Side-chain replacements in a minibinder against a fungal phosphatase

The target was 2,3-diketo-5-methylthio-1-phosphopentane phosphatase from Basidiomycota: MSGVKSQLVVYDFDWSMVDQDTDRYVLEVLSPKLRRKLEDDYGKTEWTDLLAGVMHELHDEGATREQIEQALVTLPYHPAMIRGVKALKAAGSPKTTFLCLSASNHVYIRTILAHNGLSDLFTEVVTNKAEWHGDRLDIRRHVGPDDPPHGCTVGCSPNLCKGSELTSFLARCGETYDRIIVRLSENDVVLCRRDRALEKRIKAAPEGRLKATVKYWEGAWEIEEYFNSLIDS

The starting design was an 81-residue minibinder: MKMREELFKFVDEVSSDKKLTREEVLETLERLLKKYGLRAAIILNLKISSGNKGLEKYYDDFMKVYKKMRYDNYDFFYDDD

Structure prediction before any mutation:
Amino acid sequence: MSGVKSQLVVYDFDWSMVDQDTDRYVLEVLSPKLRRKLEDDYGKTEWTDLLAGVMHELHDEGATREQIEQALVTLPYHPAMIRGVKALKAAGSPKTTFLCLSASNHVYIRTILAHNGLSDLFTEVVTNKAEWHGDRLDIRRHVGPDDPPHGCTVGCSPNLCKGSELTSFLARCGETYDRIIVRLSENDVVLCRRDRALEKRIKAAPEGRLKATVKYWEGAWEIEEYFNSLIDS
Amino acid sequence: MKMREELFKFVDEVSSDKKLTREEVLETLERLLKKYGLRAAIILNLKISSGNKGLEKYYDDFMKVYKKMRYDNYDFFYDDD
Repeated sequence: MSGVKSQLVVYDFDWSMVDQDTDRYVLEVLSPKLRRKLEDDYGKTEWTDLLAGVMHELHDEGATREQIEQALVTLPYHPAMIRGVKALKAAGSPKTTFLCLSASNHVYIRTILAHNGLSDLFTEVVTNKAEWHGDRLDIRRHVGPDDPPHGCTVGCSPNLCKGSELTSFLARCGETYDRIIVRLSENDVVLCRRDRALEKRIKAAPEGRLKATVKYWEGAWEIEEYFNSLIDS
Repeated sequence: MKMREELFKFVDEVSSDKKLTREEVLETLERLLKKYGLRAAIILNLKISSGNKGLEKYYDDFMKVYKKMRYDNYDFFYDDD
């Protein structure tokens, strides 16, 4: 148990750090009409492009930046998740680096993290681009239509492959981690939420392909307990 | 006005030494979420976020009811002001 001095924790955001789909939730709060449009048009265009268009329509309906930010901070999350990441980060032993790989966008994630006192949690957040132009939120793909596709065949979004982004982060960071919590080697741990897409992919994978230990969870209190168990002393 | 009174009474009862059964808490929770929709969900989540330990232990039950209502009844959003 003690022999790990440096570890990396890799988080998805939606249905992982928080208990909601951030893209859909903002519209549930602010415009039920546009929420329905998002589902009605699902599959007709790329999701991030669809959402970007719907956010422009939200602006045309008169929604302000303040209203969008207020909606984001009402998003459901379990306090145990927040306590768990804060405790693990603050412990310092093992030294824990956090990386976020998400199909959300920088503005949503930054706003929610700031509200929860977590602005400094993640060393890097890899997600779709977003910026404010007055009260209008402009969202753009992480991997644009003119960029080379990431080539992953396992059901990743065409504009963001989490496996490729993790590999790129590891190559850039220059730090060697004793343990990576998510997926990869025998020393790694995958925290898999029950009844979501990752569980289905793990169960469908050929025997022996996944070498990491899989720990299933249903509630954030299990994540808090696990993170607390990793703290030295 | 009536919504806030009912929600705060519920939160106070769950948070107090009054020993409500799990079944009583869940019945009231389902009733309030069915009656007031997303507004009630927002208020209850904010109470959990502020550190209400009594309500936090029902968070997973709250999310189960909320998810069911969200997906089964798209008119979950009420304009009740």

The target site combined a loop running from Leu75 to His78, its helical neighbours Thr74 and Pro79, and a more polar region containing Asp19, Gln20 and Glu28. All structures and outcomes here were computed, not measured. Each mutant was compared with the best design so far, called the baseline, from which it was made.

1. N45K+I48M altered two positions in binder helix 3. The starting design could not be placed reliably on the target, so neither Asn45 nor Ile48 had assignable contacts. The mutant was predicted to bind less strongly than the baseline and was discarded. Its placement was also uncertain, leaving no structural explanation.

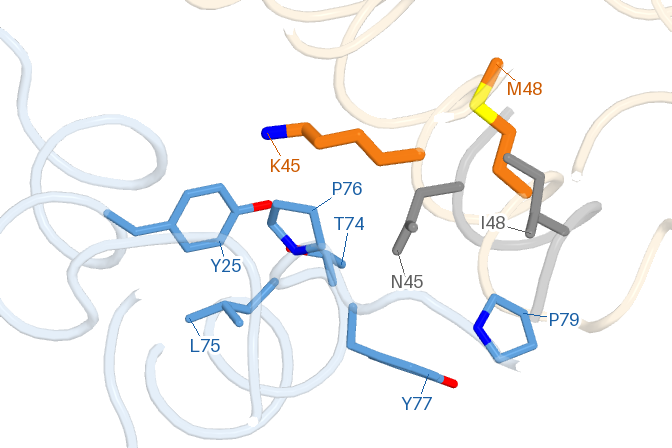
N45K+I48M is shown with old side chains in gray, new ones in orange, and target residues, including Thr74, Pro76 and Pro79, in blue. Throughout, dashed lines are the polar contacts of just the one model drawn; a bond that most other predictions lack is treated as absent in the text.

2. Y59E+Y74W replaced binder Tyr59 in helix 4 and Tyr74 in a loop, both without established partners. The pair likely made a looser binder and was dropped. Again, no dependable binding position emerged to explain the result.

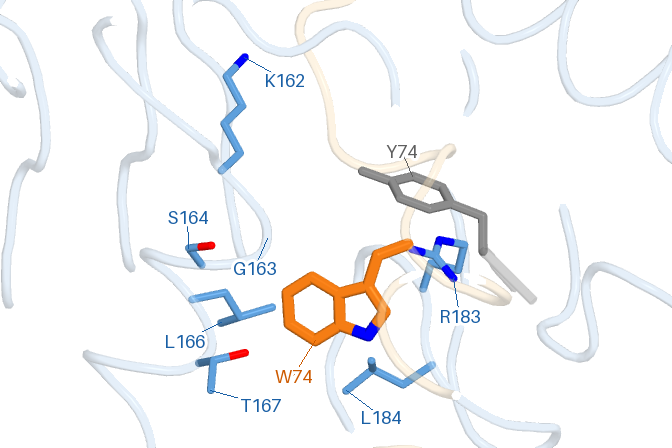
Y74W is shown near target Lys162, Leu166 and Arg183, with the old binder laid onto the new pose.

3. S49Q+R70K changed binder Ser49 in helix 3 and Arg70 in helix 4, whose contacts were likewise undefined. The mutant was predicted to bind far better and became the baseline. Binder Gln49 lay against target Tyr77 and hydrogen-bonded to it and to the Leu75 backbone, while binder Lys70 had no persistent partner. Glutamine's longer reach may have anchored the binder to the loop, although neither replacement was made alone.

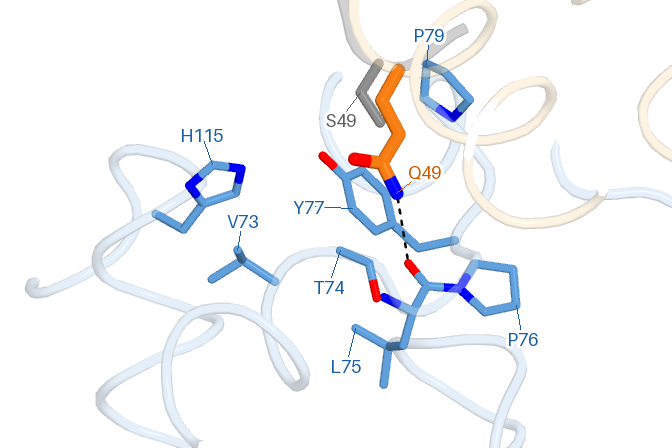
S49Q is shown beside target Leu75, Pro76 and Tyr77.

4. Q49W+Y78E replaced binder Gln49, which bonded to the target loop, and Tyr78, which had no lasting contact. In the model, the mutant bound the target far worse, and it was rejected. It no longer had a well-defined position. Losing the glutamine amide to a bulky ring was a plausible cause, but the new negative charge could also have contributed.

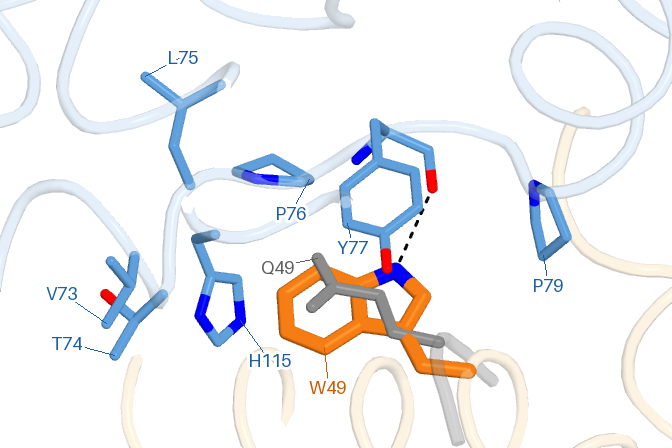
Q49W is shown beside target Leu75, Tyr77 and Pro79.

5. F10L+L46Q changed binder Phe10 in helix 1, which had no regular target contact, and Leu46 in helix 3, which grazed target Val73 and Thr74. The predicted interaction benefited, and both replacements were kept. Binder Leu10 remained out of contact and Gln46 only brushed target Thr74, but the binder shifted. Its Gln49 traded the earlier hydrogen bonds for one to the target Tyr77 backbone, and its Lys70 gained a salt bridge with target Glu28. The benefit may therefore have come from repositioning.

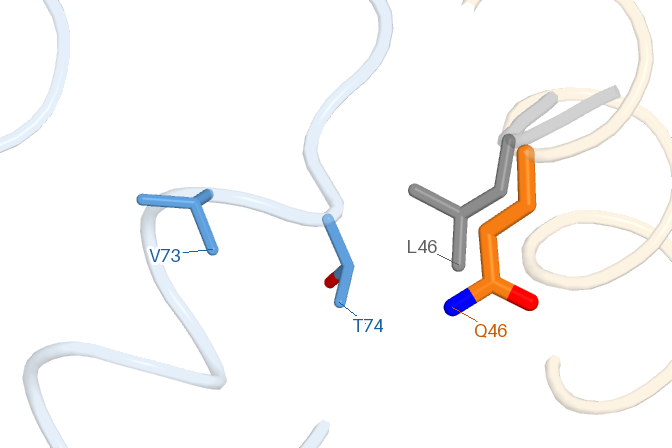
L46Q is shown beside target Val73 and Thr74.

6. K53Q+F77P replaced binder Lys53 in helix 4, close to the similarly charged target Arg83, and binder loop residue Phe77, which rested on target Glu28 and Pro32. The pair sharply lowered predicted affinity and was discarded. Neither new residue held a contact, and binder Tyr66 left target Pro76. Losing the ring, or constraining the loop with proline, probably outweighed any relief of charge repulsion.

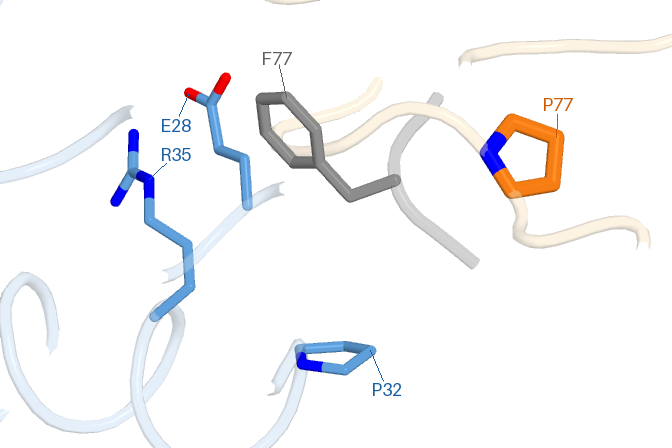
F77P is shown with target Glu28, Pro32 and Arg35.

7. K70R restored the original arginine in place of binder Lys70, which hydrogen-bonded to target Gln20 and paired with Glu28. The mutant was computed to bind about as strongly as the baseline, so lysine stayed. Arginine preserved both interactions and packed against Glu28, though it lay near the positive target Arg35 and some packing was lost elsewhere. Either positive side chain apparently served, which indirectly pointed to S49Q as the main contributor in mutant 3.

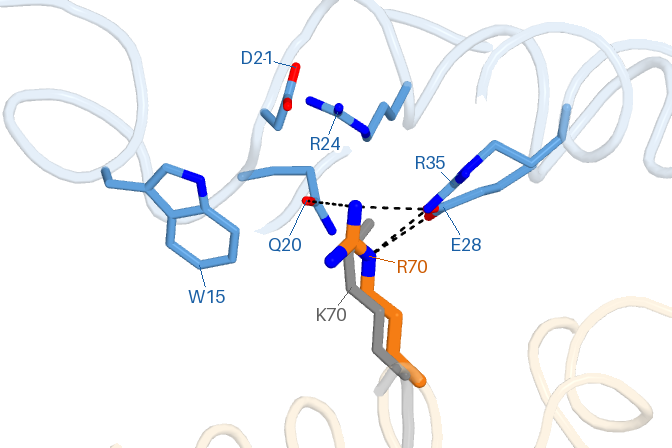
K70R is shown with target Gln20, Glu28 and Arg35.

8. N45M replaced binder Asn45 in helix 3, which hydrogen-bonded to the backbone of target Thr74 and Leu75. The replacement was predicted to make a tighter binder and was carried forward. Met45 settled against target Pro76, and binder Gln49 regained its bond to the target Leu75 backbone, although binder Glu56 left target Trp221. A flexible, nonpolar side chain on the proline ring, together with the restored bond, seemed to be worth more than the asparagine's hydrogen bonds.

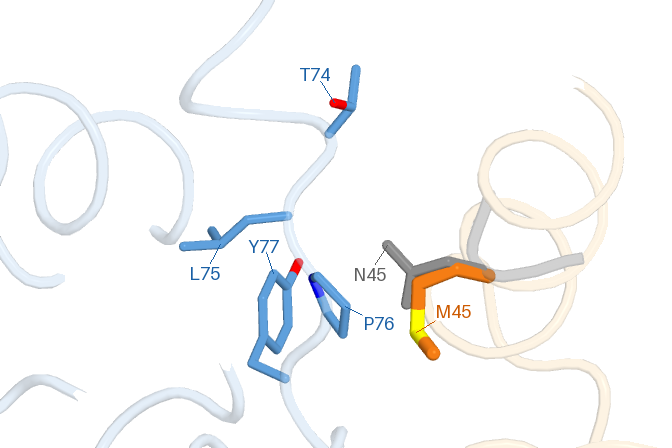
N45M is shown beside target Thr74, Leu75 and Pro76.

9. I42L+Y78F changed binder Ile42 in helix 3, which leaned on target Thr74, and binder loop residue Tyr78, which now met target Pro32. Modelled binding was far worse than the baseline's, and the pair was dropped. Both new residues retained those contacts, and Phe78 also reached target Glu28. However, binder Leu38 lost Glu28, and binder Tyr66 lost target Gln20 and Pro76. Chemically conservative changes had apparently disturbed other parts of the interface, though their separate effects were unknown.

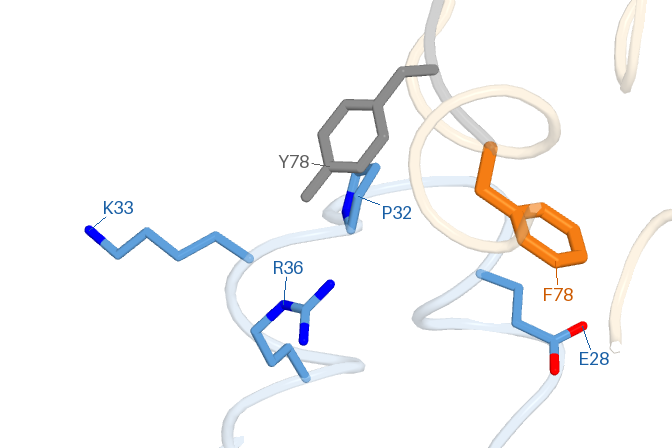
Y78F is shown with target Glu28, Pro32 and Lys33.

10. F77R exchanged the ring of binder Phe77, which lay against target Glu28 and Pro32, for a positive side chain. This mutant was expected to bind the target worse and was not kept. Arg77 merely grazed Pro32 and formed no salt bridge with Glu28. The position seemed to need packing more than charge, despite the nearby acid.

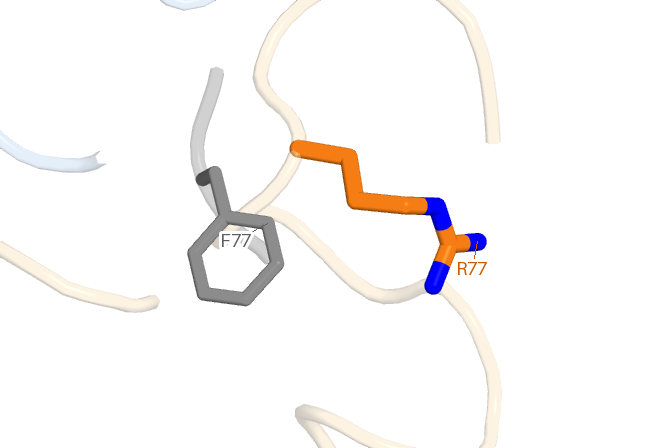
F77R is shown with the old binder superimposed on the new pose.

11. M63Y+Y71M altered binder helix 4, where Met63 touched target Asp19 and Pro76, and Tyr71 skimmed target Trp15. The computed interaction suffered greatly, and the baseline stood. Tyr63 kept the methionine's partners, reached Trp15 and bonded to the Asp19 backbone, while Met71 made no stable contact. Elsewhere, binder Tyr78 gained target Glu28 as binder Leu38 lost it, and binder Tyr59 lost its bonds to the backbone of target Tyr77 and His78. The larger ring may have won local contacts at the expense of more valuable ones, although Y71M could have shared the blame.

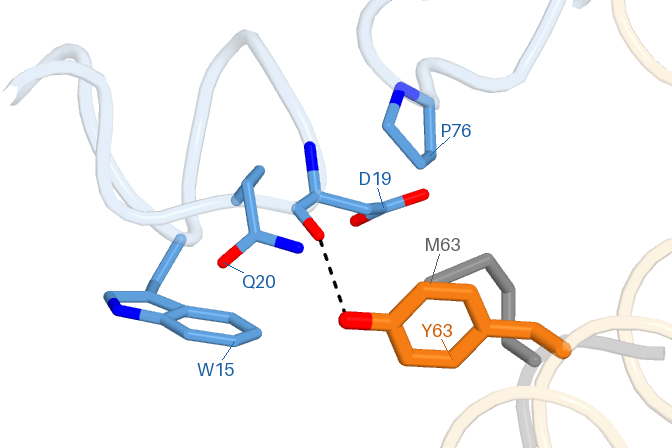
M63Y is shown among target Trp15, Asp19, Gln20 and Pro76.

12. K67L+Y78A replaced binder Lys67 in helix 4, which lay along target Trp15, and binder Tyr78, which contacted target Pro32. Introducing the pair left predicted affinity about the same, and it was not adopted. Leu67 still met Trp15, whereas Ala78 lost touch with the target. Unless the two effects cancelled, neither the charge at position 67 nor the ring at 78 was essential.

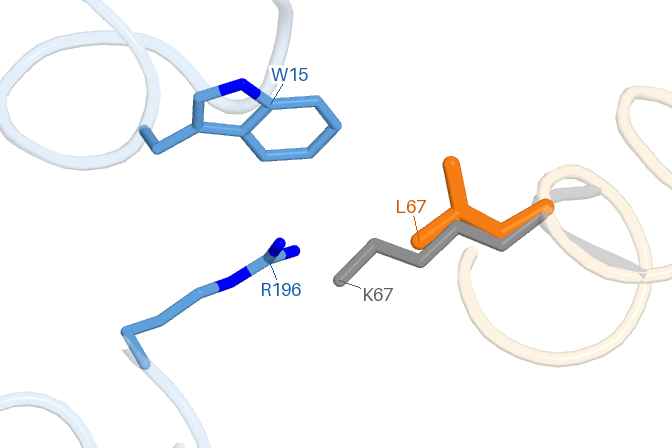
K67L is shown with target Trp15 and Arg196.

13. Y66L replaced binder Tyr66 in helix 4, which hydrogen-bonded to target Gln20 and packed against Pro76. The mutant was predicted to bind much less strongly than the baseline and was rejected. Leu66 held neither contact. Binder Lys67 also lost target Trp15, and target Glu28 lost both its salt bridge with binder Lys70 and its packing with binder Phe77. The tyrosine's reach and hydroxyl probably helped seat this whole stretch of the binder.

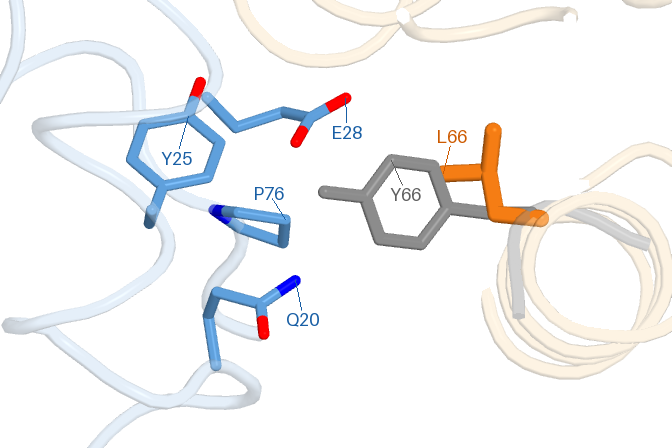
Y66L is shown among target Gln20, Tyr25, Glu28 and Pro76.

14. G51N+K70Y changed binder Gly51, a loop residue without a target partner, and Lys70, which bonded to target Gln20 and Glu28. The computed result was a much looser binder, and it was discarded. Asn51 made no contact, and Tyr70 lay against Glu28 without either polar interaction. Binder Phe77 also left target Pro32. Since arginine had been tolerated at position 70, loss of the positive charge was a likely cause, though replacing glycine could have strained the loop.

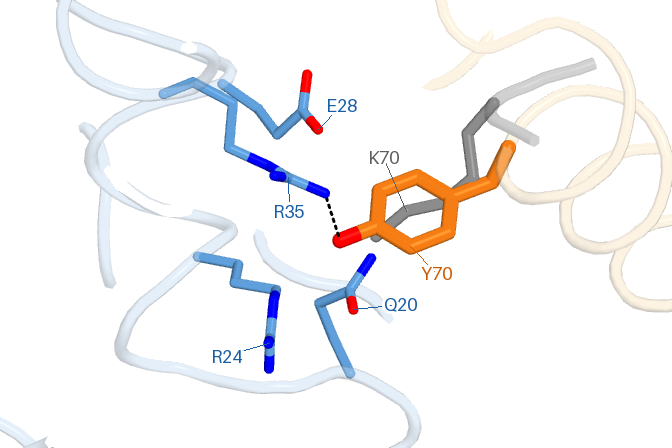
K70Y is shown with target Gln20, Arg24, Glu28 and Arg35.

15. Q49Y+Y71I replaced binder Gln49, now bonded to the backbone of target Leu75 and Tyr77, and binder Tyr71, which lightly touched target Trp15. Predicted binding was far worse, so the baseline was retained. The mutant could not be placed with confidence. Both aromatic replacements at position 49 had now accompanied this result, suggesting a need for the slender amide, although neither was tested alone.

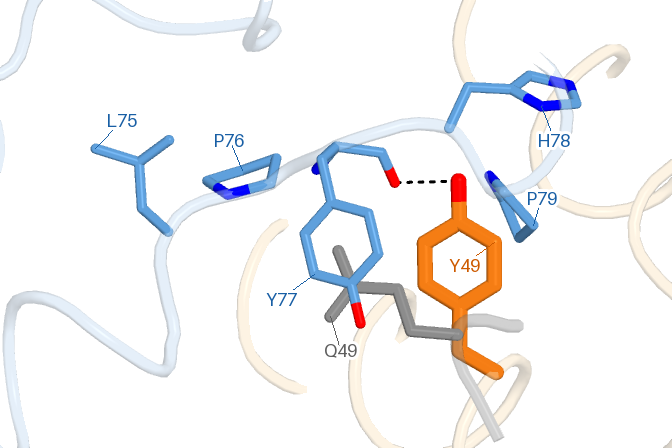
Q49Y is shown beside target Leu75, Tyr77 and His78.

The best design overall was mutant 8, which carried F10L+N45M+L46Q+S49Q+R70K and was predicted to bind far better than the start, through a confidently modelled interface: MKMREELFKLVDEVSSDKKLTREEVLETLERLLKKYGLRAAIILMQKIQSGNKGLEKYYDDFMKVYKKMKYDNYDFFYDDD

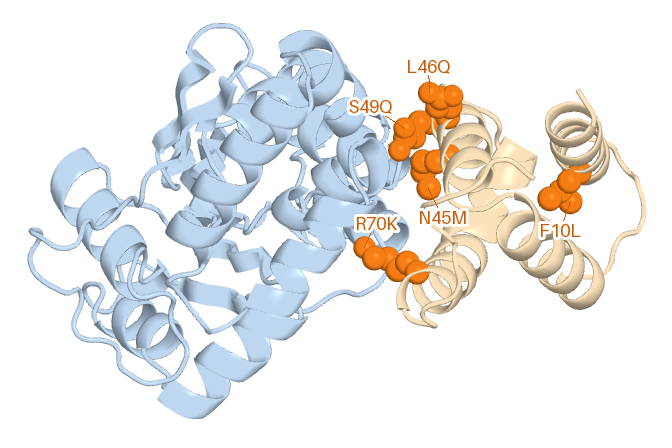
The final complex is shown with the target in pale blue, the binder in pale orange, and side chains that differ from the start as orange spheres.

The predictions favored a binder that engaged the target loop with both hydrogen bonds and nonpolar packing. Binder Gln49 and Tyr59 bonded to the loop's backbone, while binder Met45, Met63 and Tyr66 gathered around target Pro76. In the polar region, the predictions favored tyrosine at binder position 66 to reach target Gln20, lysine or arginine at 70 to pair with target Glu28, and phenylalanine at 77 to cover Glu28 and Pro32. Binder positions 67 and 78 appeared more permissive. The changes to avoid were shortening Tyr66 and removing the ring of Phe77, along with, on the less direct evidence of paired replacements, aromatic residues at 49, 63 or 70 and the combination I42L+Y78F.